# A helical minibinder against a MarR/EmrR family regulator

One arginine of the target, a MarR/EmrR family transcriptional regulator from Pseudomonadota, met several side chains of the starting minibinder, pairing its charge with an aspartate while packing against an isoleucine and a phenylalanine.

Target sequence: MPDVNKTVLRLDRFLPYRLSVLANRISRSLADQYQAEFGISRPQWRVLAVLGETDNLSANDLVDRTAMDKVAVSRAVSGLVNKQLINQSDDKKDKRRSRLSLTPKGLQIYAAIVPAALSFQQNLLANLSAEDIHHLDAILEKLGN

Starting binder: HSDDEEEEEEREIIIDELAVDLPDLEFLLGALVKEAKKQGHPALPDLIKLEKYVDEMHEFLKDEFDDMTLEEPEEMEEKVEEVFEEIKELFSQ

Co-folded model of the target and the binder:
């Protein structure tokens, strides 16, 4: 029962907190699969993962698809270019619209991480029925779109 | 002899991750402050202080990205973890 004063905010029932904690735990656990072996930060992995799905993107495309701000994307991109995992090619008209794509080395690292990432997801979902997974997808659609 | 390169790489990873972790924590604190205001929750003044603290860390990191040797990136990482613990403590009492 709530207190008479109605000043009830329970962190364990406050969805933004619950999602933040869960997402952070999942993201750090996944990073155990790649960070020590490849020297890839979590933001860098997000960039590689997006480019592995859809290559040849601008920095603005990465901002939209990674849900990272401009500064974080710029730093991650610079680190990946310095490691020769992505290429930055000039746009025909404007350097600021240059295109980012995986190098052969970047593709190799992406391909090495993907099976571990998919296995991690399978284990994460292992206790959920197909019906649970369907409902989860629908709920995430309603909350995130 | 390659230990220095390994330490530099580890420092880069921490700074990269702070660049995402700080805005994420700032968003969470913004949501907590908004809800605490709505409910008149007694943690509100402390949540506002934490929100300002995280905002200042984020602005500092943004201003210093390219030209800063972040002297102790591990210290800022520890401060982020301490903010999470302080949030928990505010609601455990």
């Amino acid at each position: 029962m709530p207190d008479v004063n109605k000043t009830v905010l329970r962190l364990d029932r406050f969805l933004p907190y619950r999602l933040s904690v869960l997402a952070n735990r999942i993201s750090r656990s996944l990073a155990d699969q790649y960070q020590a072996e490849f020297g890839i930060s979590r933001p860098q992995w997000r960039v590689l993962a997006v480019l592995g799905e859809t290559d040849n993107l601008s920095a603005n495309d990465l901002v939209d698809r990674t849900a990272m701000d401009k500064v974080a994307v710029s730093r991650a991109v610079s680190g990946l270019v310095n490691k020769q995992l992505i290429n930055q090619s000039d746009d025909k008209k404007d350097k600021r619209r240059s295109r980012l794509s995986l190098t052969p080395k970047g593709l190799q690292i992406y391909a090495a991480i993907v099976p571990a990432a998919l296995s991690f997801q399978q284990n994460l979902l292992a206790n959920l029925s197909a019906e649970d997974i369907h409902h989860l997808d629908a709920i995430l659609e309603k909350l995130g779109n | 002899h390659s230990d220095d390169e390994e330490e530099e790489e580890e420092r880069e990873i921490i700074i990269d991750e702070l660049a995402v972790d700080l805005p994420d924590l700032e968003f969470l604190l913004g949501a907590l402050v908004k809800e605490a205001k709505k409910q008149g929750h007694p943690a509100l003044p402390d949540l506002i202080k934490l929100e300002k603290y995280v905002d200042e860390m984020h602005e500092f990191l943004k201003d210093e990205f390219d030209d800063m040797t972040l002297e102790e990136p591990e210290e800022m990482e520890e401060k982020v973890e301490e903010v999470f613990e302080e949030i928990k403590e505010l609601f455990s009492q």

That arginine was R75. The binder's first helix also crossed target R42 and R28 and reached a nonpolar patch formed by target L9, L11, F14, P16 and Y17. All structures were modeled, and every binding outcome is a prediction, not a measurement.

Each mutant was built on the reference, the best design so far, and its mutations were kept only if it improved on that design. All mutations were in the binder.

## L28M+E35F

In the first helix, L28 rested on target Y17, and E35 on target L9 and F14. The pair was predicted to be harmful. Both replacements kept those partners, but binder Q39 and E17 lost hydrogen bonds to the target backbone, suggesting a small shift of the helix.

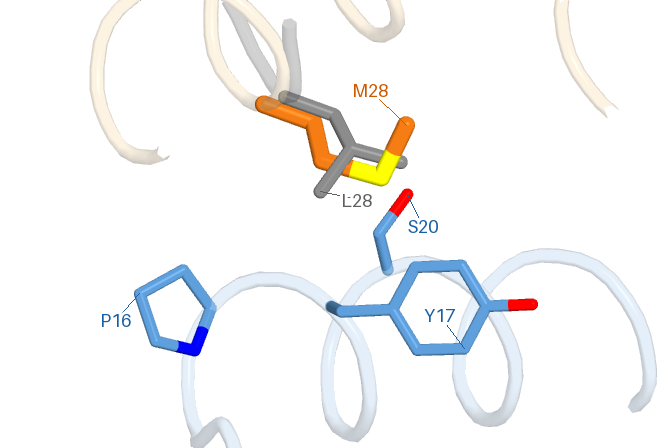
L28M near target P16, Y17 and S20, with the old side chain gray, the new one orange and target residues blue, as in all close-ups. Only one of the repeated predictions is pictured each time, with dashes for its possible hydrogen bonds; some don't hold up in repeat predictions, and the text doesn't count them.

## E35L+F91M

E35 lay against target L9 and F14, while F91, in the third helix, covered target L9 and L11. The prediction was strongly harmful. Those contacts survived, but the same two hydrogen bonds disappeared, and binder A31 left target P16. Flexible methionine may have covered the leucines less well than a ring.

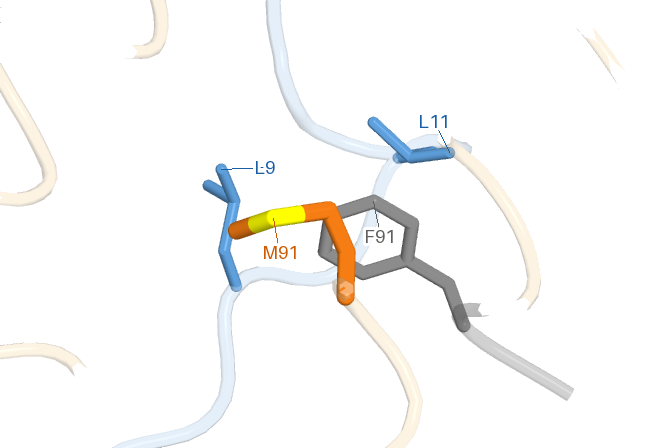
F91M beside target L9 and L11.

## D16E+H41F

D16 hydrogen-bonded to target S41 and Q44 and formed a salt bridge with R75; the binder's loop residue H41 touched target L9. Together the mutations were predicted to be harmful. Glutamate kept the hydrogen bonds but lost the bridge, perhaps being too long for it. F41 touched target V8 instead, and binder Q39 left L9.

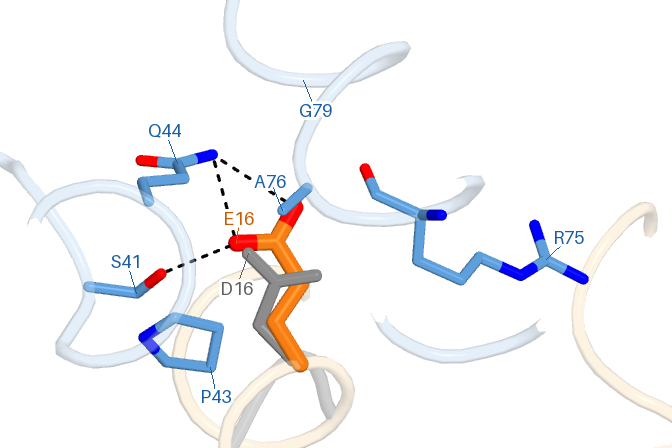
D16E among target S41, P43, Q44 and R75.

## I13M+D16S+L32F

Along the first helix, I13 contacted target Q35, G39 and S41, D16 paired with target R75, and L32 met target L11 and F14. This combination was also predicted to be harmful. M13 kept its partners and F32 added target L9 and Y17, but S16 bonded only to S41, and binder D21 released target R28. The lost charge pairs probably outweighed the added packing.

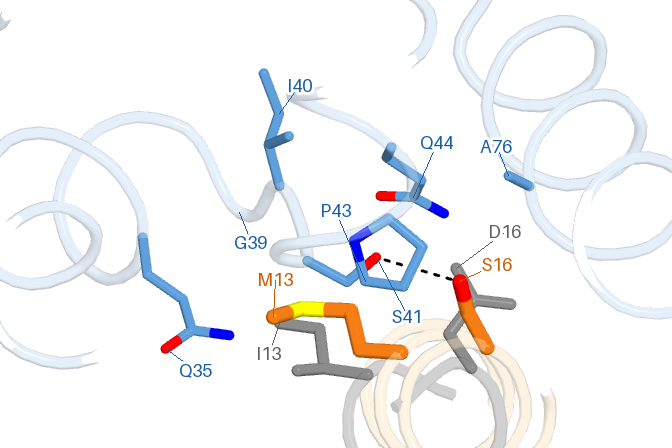
D16S and I13M near target Q35, G39, S41 and Q44.

## E9Y+L32M

E9 only grazed target G39 and K83, whereas L32 sat on target L11 and F14. Modeling classed the mutant as harmful. Y9 gained a hydrogen bond to the backbone of target Q35, but M32 lost L11, and binder E17 and Q39 lost their bonds to the target backbone. One peripheral gain apparently could not compensate.

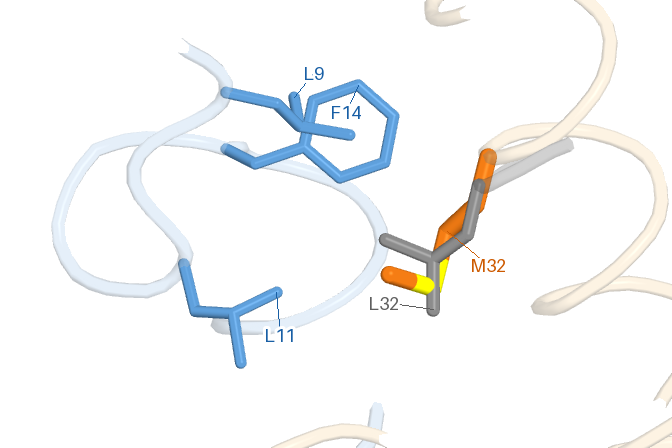
L32M facing target L9, L11 and F14.

## D16W+A31W+L32N

D16 bridged to target R75, A31 touched target F14 and P16, and L32 adjoined target L11 and F14. The predicted effect was severely harmful, and no reliable complex emerged. Two bulky rings, a lost charge and an amide facing a nonpolar patch were all plausible causes.

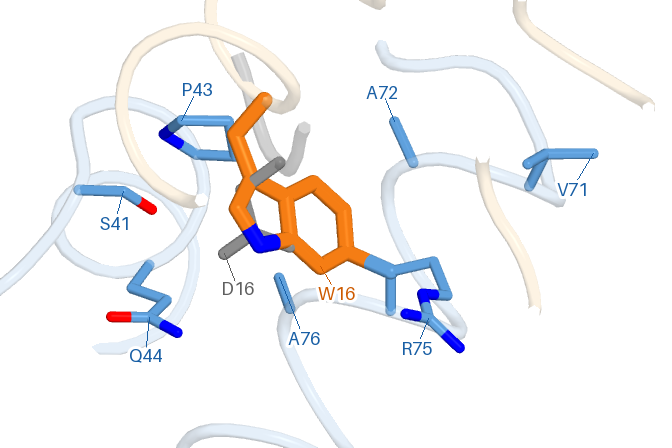
D16W near target S41, P43, Q44 and R75.

## I15Y+L32Y+I87M

I15 leaned on target R75, L32 on target L11 and F14, and third-helix I87 on L11. These mutations were predicted to be very harmful. Y15 stayed on R75 and Y32 added target L9, but M87 scarcely reached L11. Binder A31 also left target P16, hinting that the larger residue at 32 displaced its neighbors.

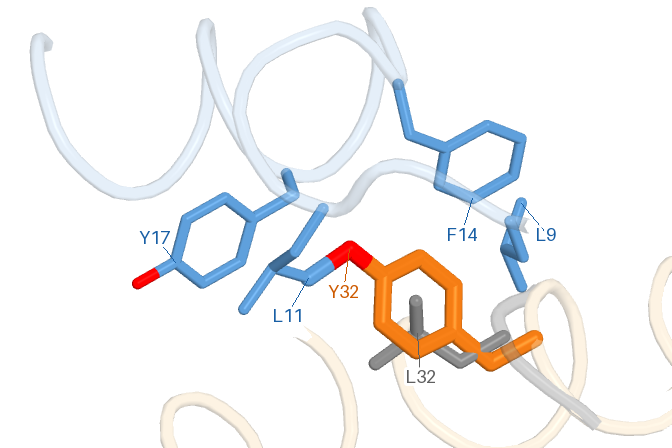
L32Y beside target L9, L11, F14 and Y17.

## E9D+E35M+A36F

E9 brushed target G39 and K83, E35 lay on target L9 and F14, and A36 had only a glancing contact with L9. A strongly harmful prediction followed. No replacement gained a partner, and binder Q39 and H41 both lost L9. The ring at 36 may have crowded this end of the helix.

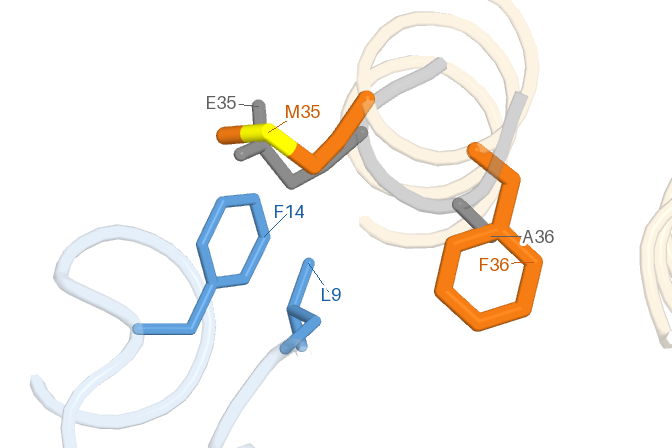
E35M and A36F near target L9 and F14.

## E17R+E35I+P42S

E17 formed a salt bridge with target R42 and hydrogen bonds to its backbone and to target Q35. E35 touched target L9 and F14, while the binder's loop residue P42 had no lasting partner. The mutant was predicted to be highly harmful and could not be placed reliably. Repulsion between binder R17 and target R42 was the likeliest cause, though it was not isolated.

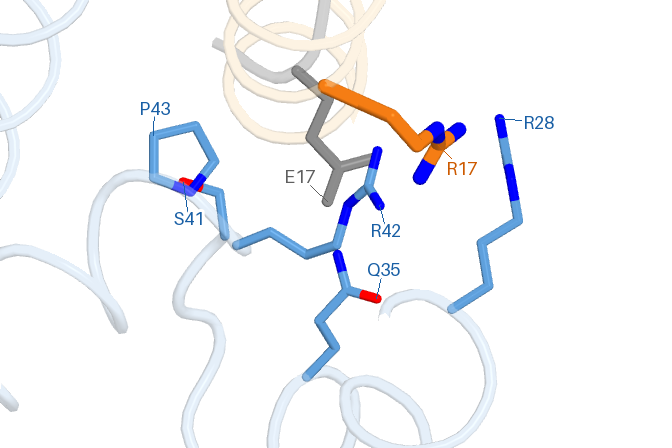
E17R near target R28, Q35 and R42.

## V20I+A31L+D63N

V20 sat on target P43 and M68, A31 on target F14 and P16, and second-helix D63 made no steady target contact. The set was predicted to be helpful and became the reference. I20 additionally reached target R42, L31 kept alanine's partners, and N63 remained unengaged. Modestly larger nonpolar side chains probably filled the interface better.

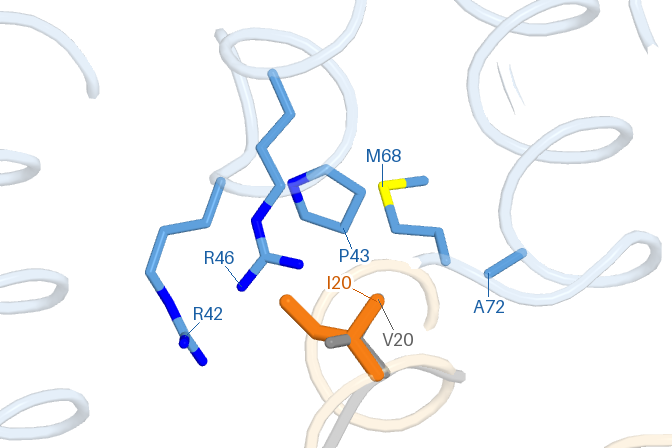
V20I among target R42, P43 and M68.

## E12N+A19L+E81D

E12 made a salt bridge with target R75, A19 touched only target A72, and third-helix E81 had no regular partner. The prediction was helpful, so all three were carried forward. L19 spanned target V71, A72 and R75, N12 hydrogen-bonded to R75, and D81 stayed uninvolved. Broader packing may have outweighed both the lost bridge and a new close approach of binder R11 to the like-charged R75.

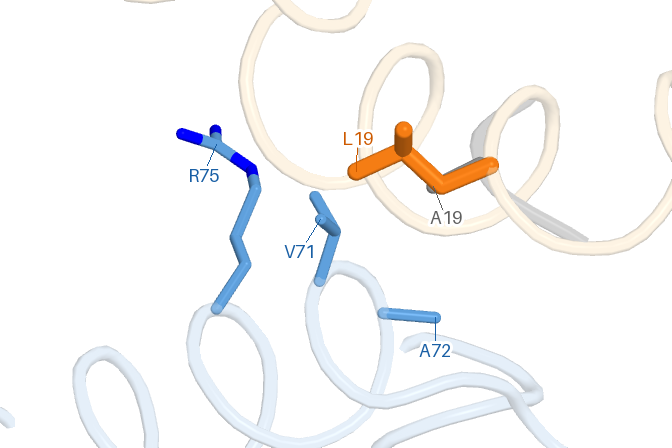
A19L against target V71, A72 and R75.

## N12R+D21A+L31I

N12 bonded to target R75, D21 bridged target R28 and R42, and L31 now rested on target P16. Changing them was predicted to be very harmful. I31 touched target F14 as well as P16, but A21 lost both bridges and R12 bonded to R75 only through its own backbone. Trading an acid for a base probably suited this arginine-rich surface poorly.

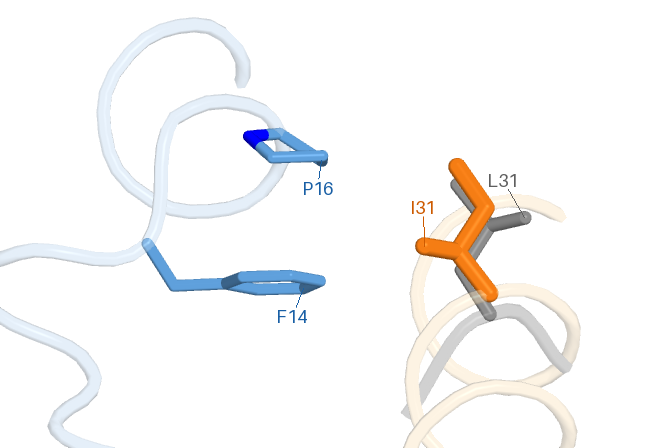
L31I beside target F14 and P16.

## D16T+E17V+F65R

D16 and E17 paired with target R75 and R42 respectively, and second-helix F65 packed against R75. The mutant proved severely harmful in prediction, with no dependable binding geometry. Removing two acids while introducing a positive charge near R75 likely undid the charge complementarity.

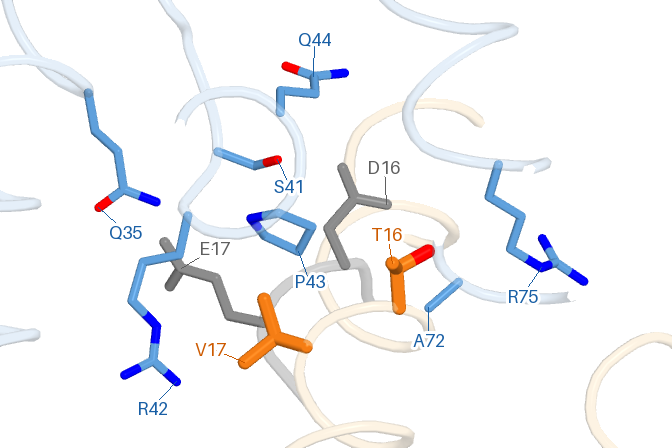
D16T and E17V near target Q35, S41, R42 and R75.

## D16K+D21I

Between them, D16 and D21 engaged target R75, R28 and R42. Their replacement was predicted to be highly harmful and left the binder's position uncertain. Lysine would presumably repel R75, and isoleucine could offer the other arginines no countercharge.

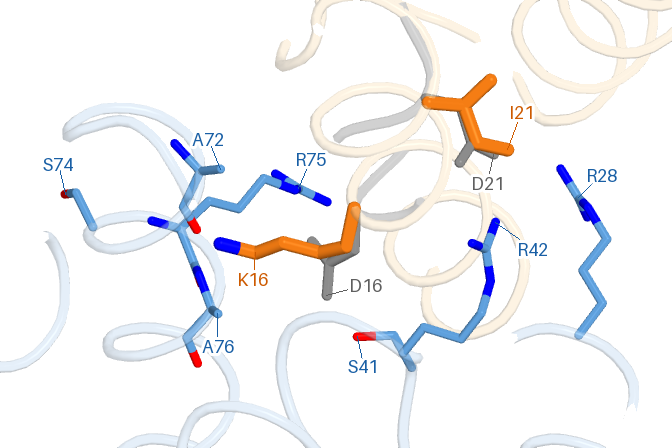
D16K and D21I, superposed on the reference pose, near target R28, R42 and R75.

## E17D+L19G+K88P

E17 held target Q35 and R42, L19 covered target V71, A72 and R75, and third-helix K88 skimmed target L11 and Y17. Modeling marked the trio as strongly harmful and found no trustworthy arrangement. Glycine removed a packing side chain, and both glycine and proline tend to destabilize helices, so the fold itself may have suffered.

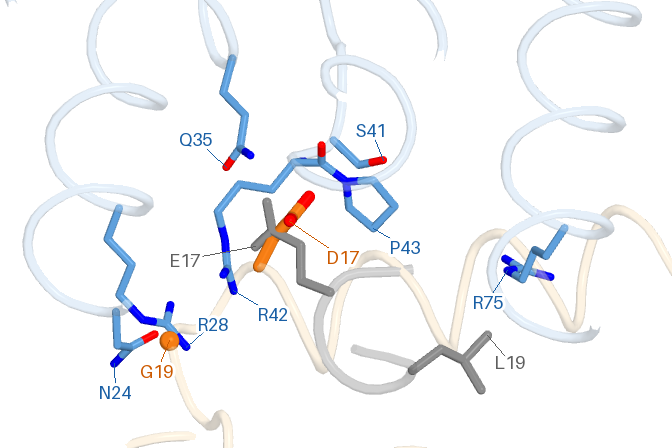
E17D and L19G, superposed on the reference pose, near target Q35, R42 and R75.

## E17D+P23Q

E17 bonded to target Q35 and R42, while P23, within the first helix, had no persistent target contact. This pair was predicted to be helpful and was retained. D17 preserved all of glutamate's interactions, suggesting that the preceding mutant's trouble lay with its glycine or proline. Q23 hydrogen-bonded to the backbone of target A67 and D69 and packed on M68, and binder K62 gained a salt bridge with D69. Removing proline may also have steadied the helix.

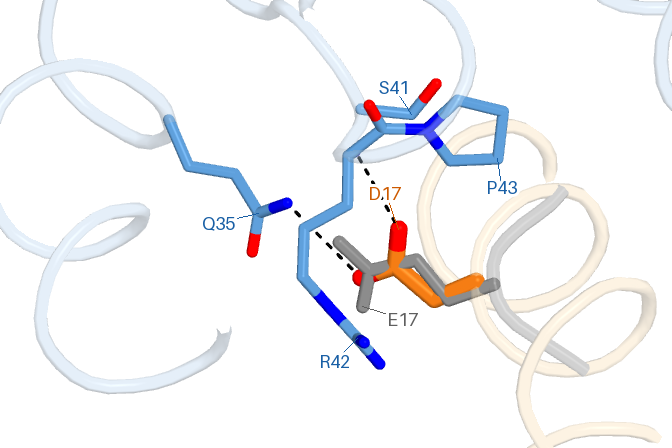
E17D beside target Q35, S41, R42 and P43.

## What the target favored

The best design combined E12N+E17D+A19L+V20I+P23Q+A31L+D63N+E81D. It was predicted to bind far better than the start, with a confidently modeled interface.

Final binder: HSDDEEEEEERNIIIDDLLIDLQDLEFLLGLLVKEAKKQGHPALPDLIKLEKYVDEMHEFLKNEFDDMTLEEPEEMEEKVDEVFEEIKELFSQ

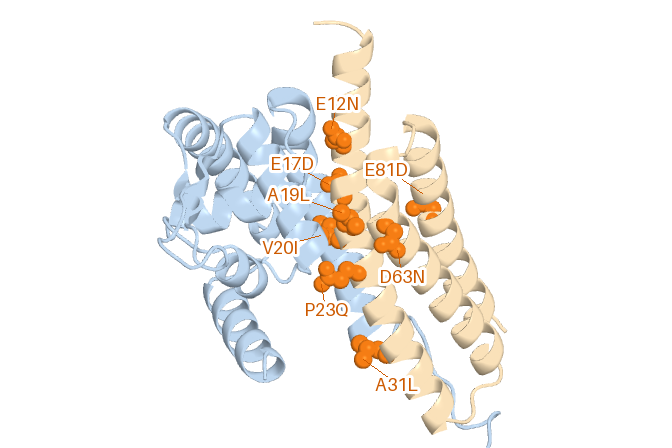
The final complex, with the target pale blue, the binder pale orange and side chains that differ from the start as orange spheres.

The predictions favored three acids on the binder's first helix: aspartate at 16 for target S41 and R75, aspartate or glutamate at 17 for target Q35 and R42, and aspartate at 21 for target R28 and R42. They also favored medium-sized aliphatic side chains at binder positions 19, 20 and 31, and glutamine at 23 to meet the backbone of the target's A67–D69 loop.

On the nonpolar patch, the preferred designs kept binder L28, L32, I87 and F91, with E35 and Q39 beside target L9. The models argued against neutralizing or reversing the three acids, placing aromatic rings at 32, making 35 hydrophobic, or introducing glycine or proline into helices. Because mutations always came in groups, these preferences remained inferences about individual positions.